The target is endonuclease YncB, a member of the thermonuclease family from Alphaproteobacteria, possibly represented here by a single domain.

Target sequence: MYRLPLGLSLLSSLLALPAASQTVTDGDTIRFDGKATRLWGIDAAELHQHCADGWPAGELASRHLADLMRHRTITCEPKTIDRYGRLVALCRADGEDLGAAMVSAGMAWAFTRYSRDYARQEQVAVSQGLGVHGHECERPWAHRTRQRRGQRSHGLR

Starting minibinder sequence: GMTPLEFLRKYGRGEEMPHPPGSAEMIQLMRDFAPTLSPEELEELERQLKFILDDPDPDDPNGPAPIFLRTLLREVQRARAQ

Computed backbone of the complex, before any changes:
Amino acid sequence: MYRLPLGLSLLSSLLALPAASQTVTDGDTIRFDGKATRLWGIDAAELHQHCADGWPAGELASRHLADLMRHRTITCEPKTIDRYGRLVALCRADGEDLGAAMVSAGMAWAFTRYSRDYARQEQVAVSQGLGVHGHECERPWAHRTRQRRGQRSHGLR
Amino acid sequence: GMTPLEFLRKYGRGEEMPHPPGSAEMIQLMRDFAPTLSPEELEELERQLKFILDDPDPDDPNGPAPIFLRTLLREVQRARAQ
Repeated sequence: MYRLPLGLSLLSSLLALPAASQTVTDGDTIRFDGKATRLWGIDAAELHQHCADGWPAGELASRHLADLMRHRTITCEPKTIDRYGRLVALCRADGEDLGAAMVSAGMAWAFTRYSRDYARQEQVAVSQGLGVHGHECERPWAHRTRQRRGQRSHGLR
Repeated sequence: GMTPLEFLRKYGRGEEMPHPPGSAEMIQLMRDFAPTLSPEELEELERQLKFILDDPDPDDPNGPAPIFLRTLLREVQRARAQ
């Protein structure tokens, strides 16, 4: 006689969020039960943001993230909080790194202040002119950095 | 003991803070927490807090999360100086 031990780590299950309760706020932010989680290591255009040539970067990034998450189990590894108190986490859809997928498609930039994890994916997307890299798009992080340092000629529109 | 990330997650998320940022209750929680960290953990937490606060915030520098983060930074720096 023997027992079949099923060792399931409940800690991993505590980080998993139900797919039915998840929405996308923009291309780098997921919302679960009203709580915002920012994706680690990437920066995406805000939902209604367009690039200088009119390309709808924010809407396309938001849709791409939603498509990546559709019908999948999302698991998140917390990394930190941001200046607004939002959780910043590495999130995966059925094991696929959402940040990597967004950057590889050119739907987000690598946010190298936080991590160089996606720098290679960004390089490839740039070389192929994918998404934002085929248009004249200002990075949200670059805009925020210029405003903090008091530059008057930042690229606000 | 609670890790720095667990502390930030529990007390630093503005929508879920149990006490107003900068309140005596929140400061006491920080003063109870900081001595539980090693000198290396305090140094790393200070670095992380400075990094988070260096990000521009033109809209609300006095919101609950920035106040919490600046208050925690001050308390971490005080603990390191002792």

All structures here are computed, and every statement about binding is a prediction drawn from a modeled interface, not a measurement.

## Mutant 1: L5->G

L5, in the binder's first helix, lies against target strand residues P78, K79 and T80. Replacing it with glycine brings a predicted loss, so the starting design remains the parent. The mutant cannot be placed reliably on the target. Glycine removes the nonpolar side chain and tends to loosen a helix, and either effect could be responsible.

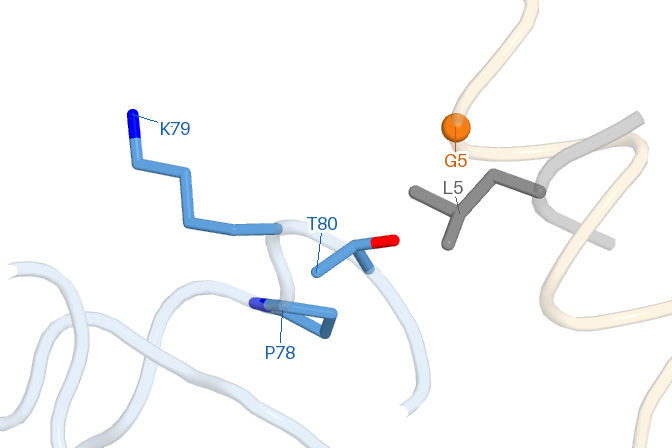
L5->G beside target P78, K79 and T80, with the old side chain in gray, the new one in orange and target residues in blue. Dashes in these pictures mark polar contacts in a single prediction; only those that persist from model to model count as bonds in the text.

## Mutant 2: I52->R and D57->E

Binder I52, in helix 3, rests on target D82 and R83, while D57, in the following loop, contacts target R83 and Y84 and hydrogen-bonds to the latter. The double mutant underperforms badly in silico and is dropped. No convincing pose emerges. An arginine beside target R83 could be repelled, but the two mutations cannot be separated here.

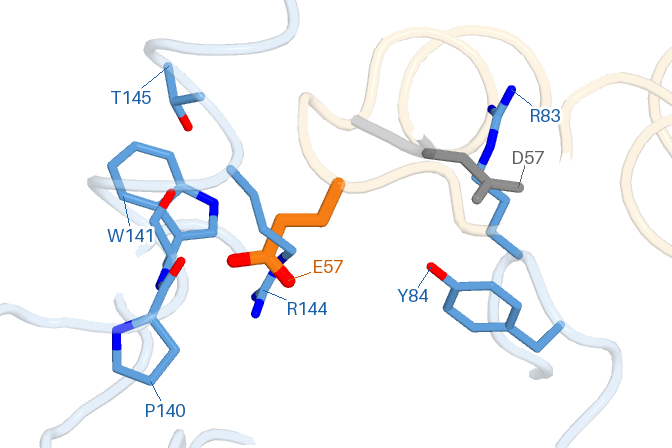
D57->E, with the mutant laid onto the parent's pose, near target R83, Y84, W141 and R144.

## Mutant 3: I52->E and A65->K

I52 again gives up its place against target D82 and R83, and binder A65, which meets target Y84 from helix 4, becomes lysine. This is a far poorer predicted binder, and the parent stands. The docking is again uncertain. Both charges have now fared badly at position 52, which hints at a need for a nonpolar side chain, though each came with another mutation.

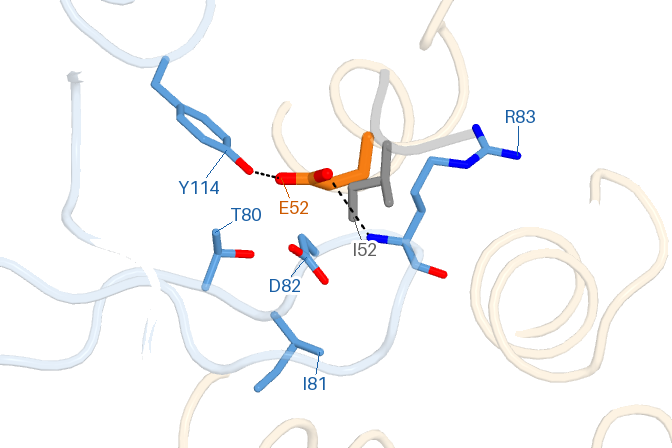
I52->E near target I81, D82, R83 and Y114.

## Mutant 4: R9->M

R9, one turn along helix 1 from L5, leans on target L87. Methionine gives a predicted gain, and this mutant becomes the parent. M9 keeps the contact with L87 and also reaches target P78. A flexible, uncharged side chain probably suits this nonpolar patch better than a guanidinium group. Farther away, the backbones of binder P56 and D57 now hydrogen-bond to target R148 and Y84 respectively, the latter replacing D57's earlier bond, and D57 touches target R144.

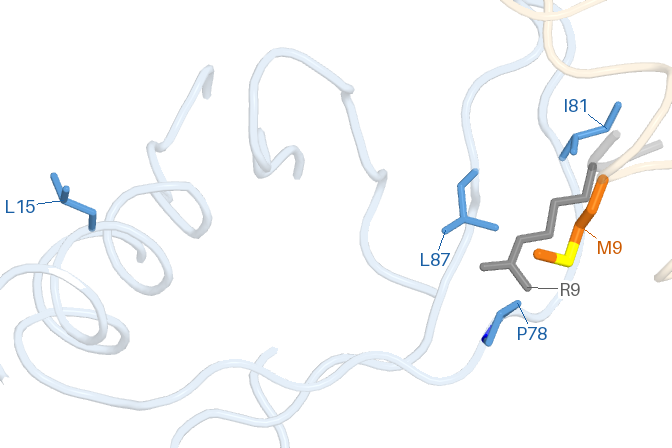
R9->M among target L15, P78, I81 and L87.

## Mutant 5: G12->A and D59->E

Binder G12, at the end of helix 1, only grazes target I81 and G85, and loop residue D59 makes similarly faint contact with target Y84 and Q151. The mutant underperforms in silico and is set aside. Neither new side chain finds a firm partner. Binder R13 comes close to the like-charged target K35, and D57 leaves target R144, so the cost may be indirect.

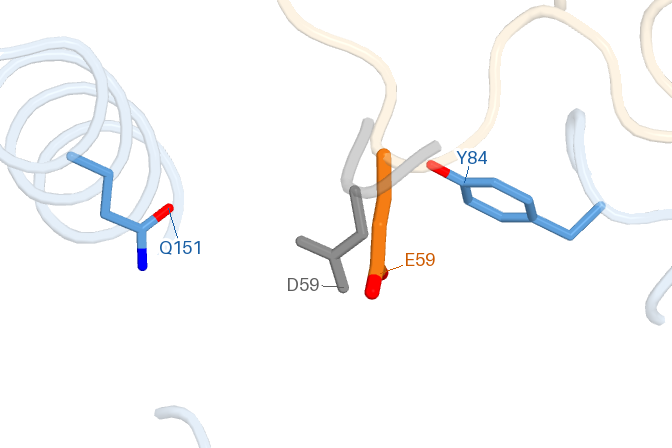
D59->E near target Y84 and Q151.

## Mutant 6: D57->Q and A65->W

In the parent, D57 bonds through its backbone to target Y84 and touches R144, while A65 sits against the same tyrosine. The predicted loss is large, and neither mutation is kept.

The new residues do make contacts. Q57 lies along target R83 and Y84 with a backbone bond to R148, and W65 covers Y84 and G85 and bonds to the Y84 backbone. New salt bridges form too, but binder E16 loses its bridge to target K35, R13 its bond to the G85 backbone, and D55 its contact with R83. The bulky tryptophan may be forcing a poorer overall fit, although Q57 could contribute.

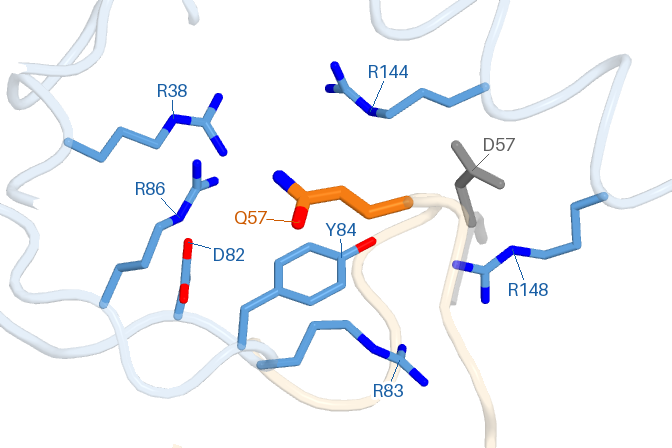
D57->Q, with the parent laid onto the mutant's pose, near target R83, Y84, R144 and R148.

## Mutant 7: L5->G and P66->R

L5 now rests on target P78, and binder P66, in helix 4, just brushes target R83. Changing both yields a much poorer predicted binder, leaving the parent in place. As in mutant 1, glycine at position 5 comes with no trustworthy pose. An arginine near target R83 may add to the damage, but it is not tested alone.

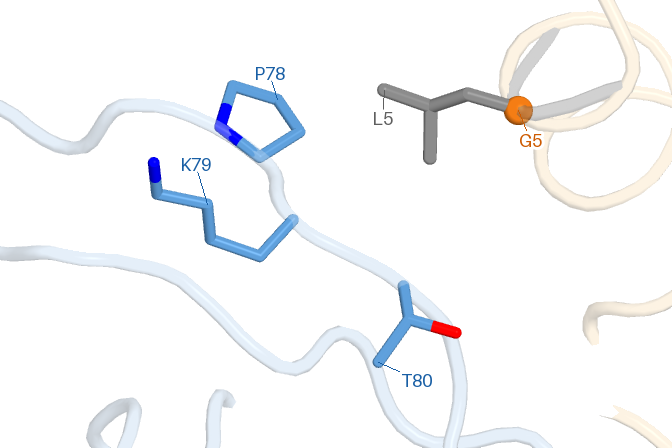
L5->G, with the mutant laid onto the parent's pose, beside target P78, K79 and T80.

## Mutant 8: L8->F

Binder L8, in helix 1, makes a hydrophobic contact with target I81. Phenylalanine produces a predicted loss and is not retained. The ring still meets I81, but hydrogen bonds disappear between binder R13 and the target G85 backbone, and between the P56 backbone and target R148. The larger, stiffer side chain probably nudges the binder out of position without adding a partner.

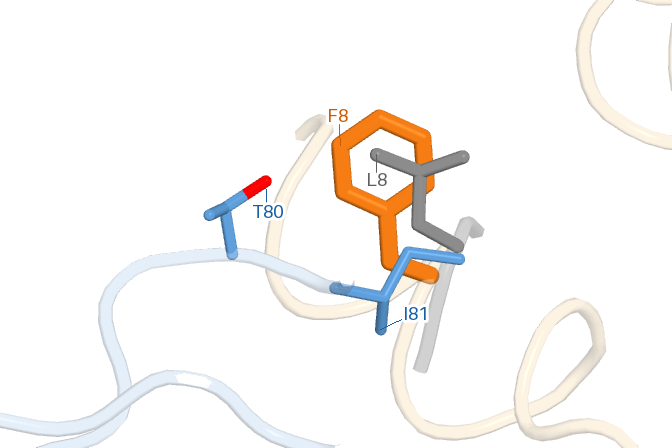
L8->F next to target T80 and I81.

## Mutant 9: G14->T and E16->D

Both positions lie in the loop after binder helix 1, where G14 scarcely reaches target G85 and E16 forms a salt bridge with target K35. This mutant outperforms the parent in silico and takes its place, carrying M9, T14 and D16 forward.

T14 hydrogen-bonds to the backbone of target Y84 and pairs backbone to backbone with G85, while the shorter D16 preserves the bridge to K35. Binder E15 gains a salt bridge to target R31, and D59 settles against Y84 with a hydrogen bond, though R13 lets go of G85. Threonine may steady the loop against the target's exposed backbone, but the credit belongs to the pair.

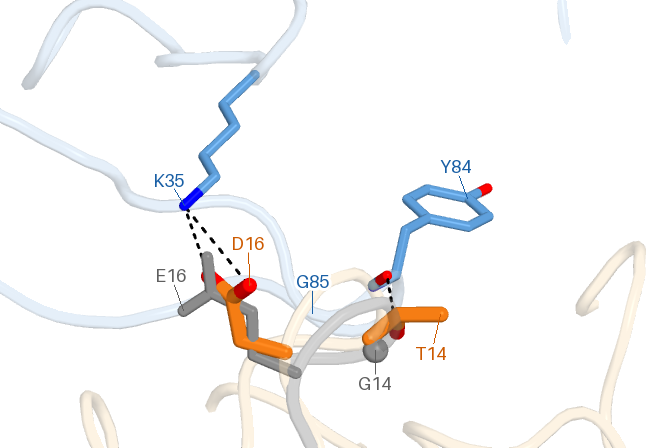
G14->T and E16->D with target K35, Y84 and G85.

## Mutant 10: R13->I and D57->E

Binder loop residue R13 lightly touches target K35, A36, I81, G85 and L87, and D57 now only skims target R148. Predicted binding is essentially unchanged, so the parent is kept. I13 rests on target L87. E57 contacts and hydrogen-bonds to target Y84, as D59 loses its own bond there, and forms salt bridges with R38 and R144, though it also approaches the like-charged E46. The level result could conceal opposing effects.

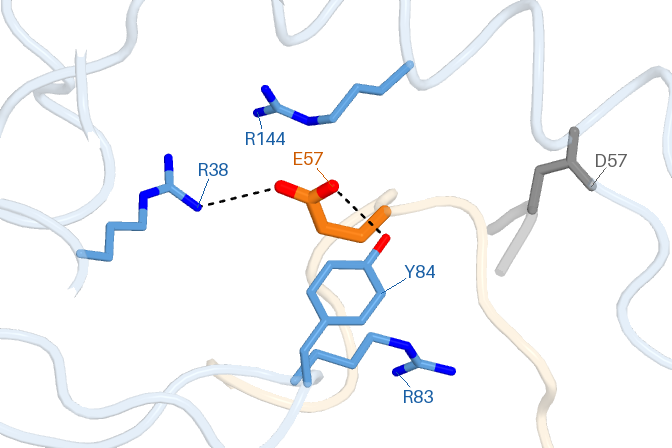
D57->E, with the parent laid onto the mutant's pose, among target R38, R83, Y84 and R144.

## Mutant 11: R13->Y

Here R13, with its glancing contacts around target K35 and G85, is changed alone. Tyrosine causes a large predicted loss and is discarded. The ring lies against target K35 and R86, and binder D55 and P56 find target R144 and T145, but M9 comes away from target P78. The binder seems to shift at the expense of helix 1, suggesting that R13 matters more than its light contacts imply.

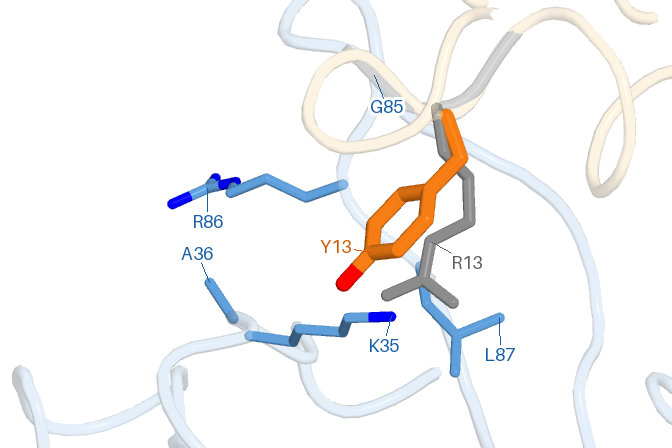
R13->Y, with the parent laid onto the mutant's pose, near target K35, A36, R86 and L87.

## Mutant 12: G12->F and A65->G

G12 sits at the fringe of target I81 and G85, and A65 presents its methyl group to target Y84. The mutant falls far behind in silico, and the parent holds. F12 gains no real packing for all its size, and G65 has no lasting contact. Binder E15 loses its bridge to target R31, and D59 its bond to Y84. Glycine may weaken helix 4, while position 12 may need glycine to end helix 1, which would also fit mutant 5.

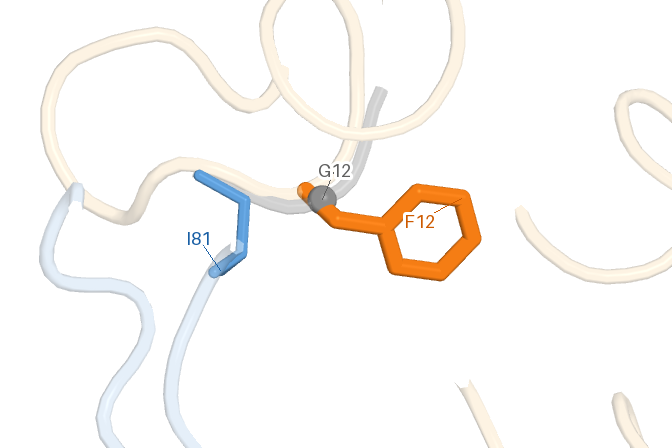
G12->F beside target I81.

## Mutant 13: R13->I and A65->G

This mutant replaces R13, loosely placed between target K35 and L87, together with A65, which abuts target Y84. It is a much poorer predicted binder and goes no further. I13 leans on target G85, while G65 retains only faint contacts. Binder T14 loses its bonds to target Y84 and G85, and D16 its bridge to K35. Disturbance of this loop is a plausible cause, though either mutation could be behind it.

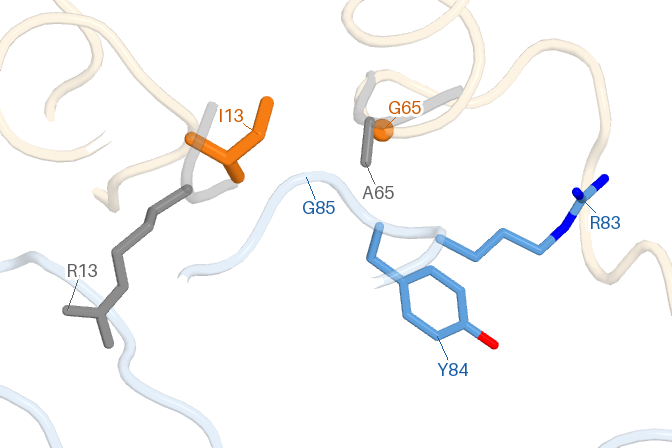
R13->I and A65->G, with the parent laid onto the mutant's pose, near target R83, Y84 and G85.

## Mutant 14: L5->I and T14->G

L5 contacts target P78 and K79, and T14 is bonded to the backbone of target Y84 and G85. A large predicted loss follows, so both residues stay as they are. I5 keeps the leucine's contacts and adds target T80, whereas G14 hardly engages G85 and E15 parts from target R31. The loss of threonine looks the likelier culprit, although β-branched isoleucine is also less comfortable in a helix.

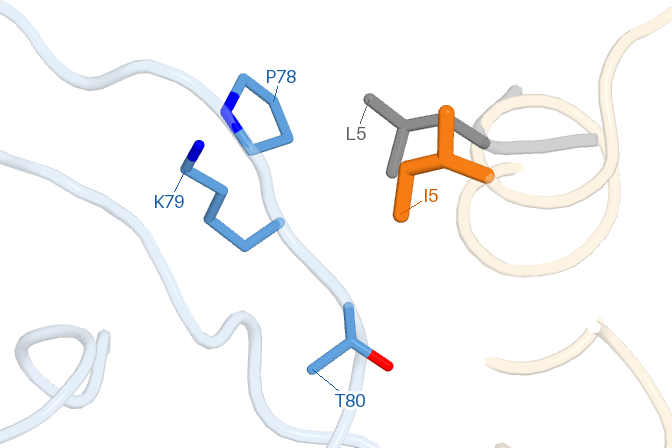
L5->I against target P78, K79 and T80.

## Mutant 15: R13->I

Isoleucine now replaces R13, and its light touch on target K35, A36, I81, G85 and L87, with no second mutation. It underperforms by a wide margin in silico and is not adopted. I13 only grazes target I81 and G85, and the links from binder E15 to target R31 and from D59 to Y84 are gone. This mutation could therefore account for mutant 13 by itself. It also suggests that D57->E was compensating in mutant 10, perhaps through its salt bridges.

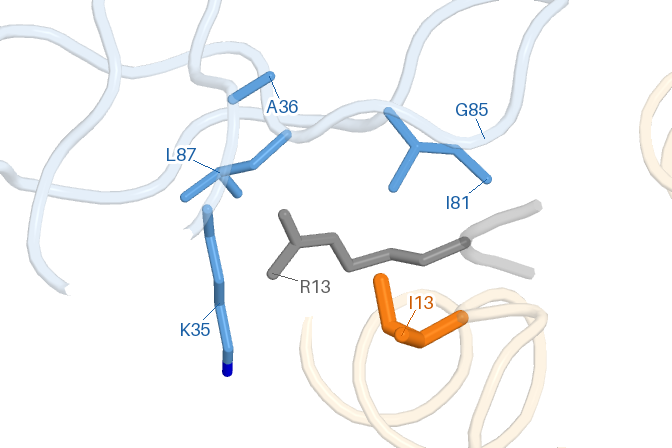
R13->I near target K35, A36, I81, G85 and L87.

## Mutant 16: R13->G

Glycine removes the R13 side chain from its loose setting near target K35 and L87 altogether. The predicted loss is again large, and arginine stays. G13 just skirts target G85, binder T14 loses its backbone pairing with that residue, and D59 no longer lies against target Y84. Aromatic, branched and absent side chains all do poorly as single mutations, so arginine may help shape the loop. Its direct contacts do not explain the effect.

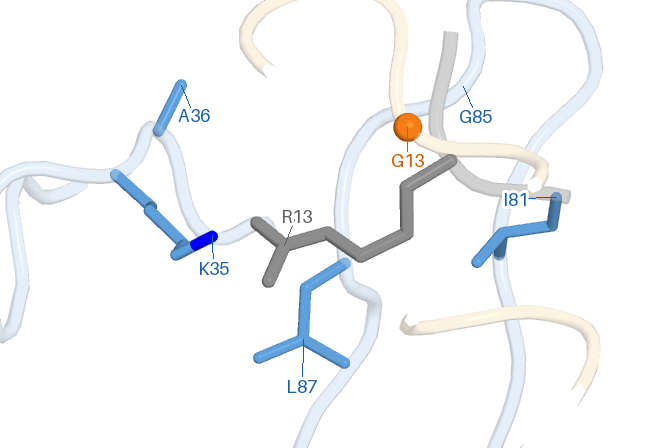
R13->G near target K35, A36, I81, G85 and L87.

## Mutant 17: T14->V and A34->L

T14 bonds to the backbone of target Y84 and G85, while binder A34, in helix 2, has no persistent target contact. The mutant performs about as well in silico as the parent, which is retained. L34 stays clear of the target. V14 lacks the hydroxyl and the bond to Y84, but keeps the backbone pairing and nestles against G85. Binder R13 also engages target K35 and the A36 backbone. Set beside mutant 14, this suggests that a β-branched shape matters more than the hydroxyl.

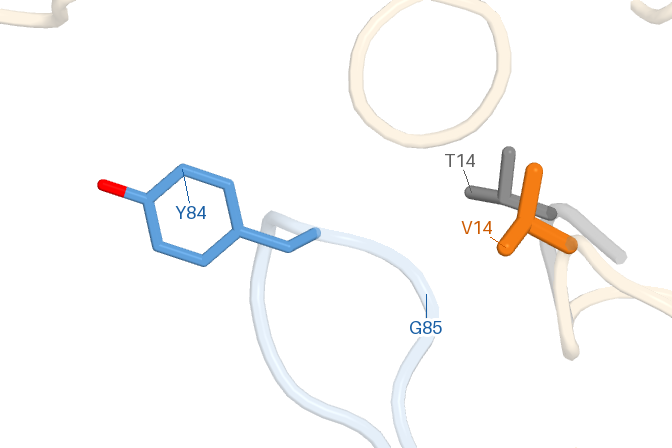
T14->V beside target Y84 and G85.

## Mutant 18: D55->G

D55, in the loop after binder helix 3, lies against target R83 and forms a salt bridge with it. Glycine makes no appreciable predicted difference and is not carried forward. G55 bonds to R83 through its backbone, binder D57 takes over the salt bridge, and P58 replaces D59 against target Y84. This acidic loop appears to have enough redundancy to cover for the missing carboxylate.

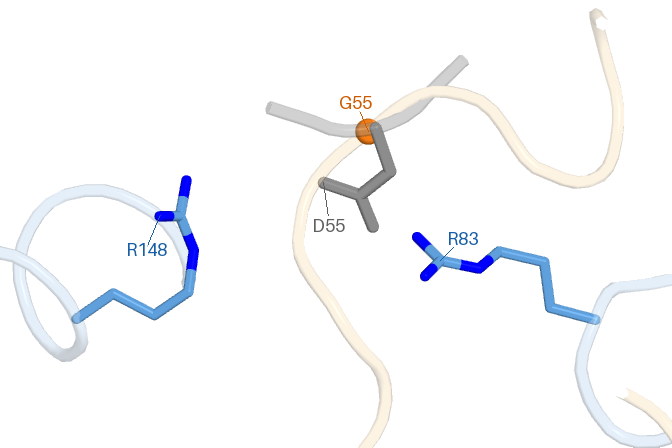
D55->G near target R83 and R148.

## Mutant 19: L5->Q and M9->R

In helix 1, L5 covers target P78 and K79, and M9 covers P78 and L87. The mutant is a poorer predicted binder, so the parent is unchanged. Q5 and R9 reach the same target residues, although binder L69 loses touch with target R83. Polar groups probably gain less from covering this nonpolar patch. That agrees with mutant 4, but the share due to Q5 is unknown.

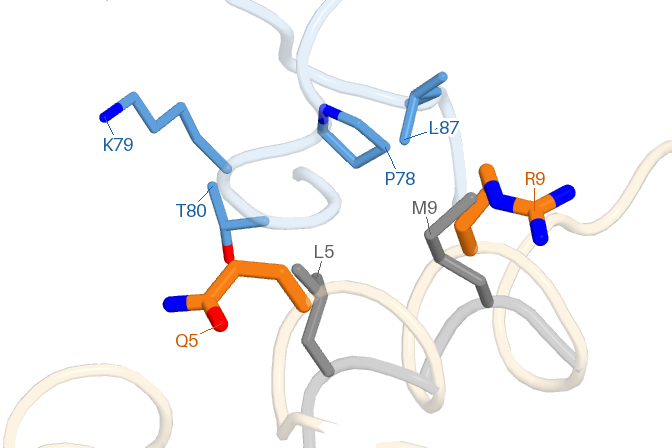
L5->Q and M9->R with target P78, K79, T80 and L87.

## What the target wants

The best design is mutant 9, which carries R9->M, G14->T and E16->D. It is a far better predicted binder than the starting design, and its interface is modeled with confidence.

Final sequence: GMTPLEFLMKYGRTEDMPHPPGSAEMIQLMRDFAPTLSPEELEELERQLKFILDDPDPDDPNGPAPIFLRTLLREVQRARAQ

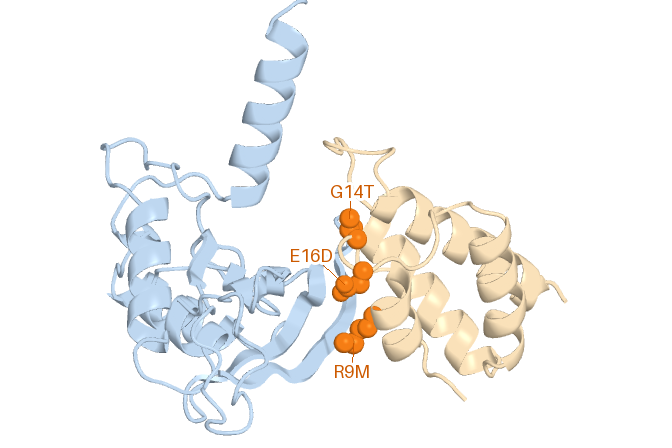
The final complex, with the target in pale blue, the binder in pale orange and the side chains that differ from the start as orange spheres.

The predictions favor flexible, nonpolar side chains on helix 1, with L5, L8 and M9 covering target P78, K79, I81 and L87. In the next loop they favor arginine at 13, a small β-branched residue at 14 against the backbone of target Y84 and G85, and acids at 15 and 16 facing target R31 and K35.

The target's R83 and Y84 are central to the rest of the modeled interface. Binder I52, L69 and the L53 backbone gather around R83, A65 meets Y84, and an acidic loop serves both, with D55 replaceable and E57 apparently helpful in one setting. F51 against target R113 and Y114, and D54 paired with R113, complete the site, though neither is mutated here.

The predictions disfavor glycine at 5, phenylalanine at 8, arginine at 9 and replacing R13 on its own. On the weaker evidence of double mutants, they also argue against charge at 52 and against changing G12 or A65. Added contacts are a poor guide when they come at the expense of helix 1 or the loop that follows it.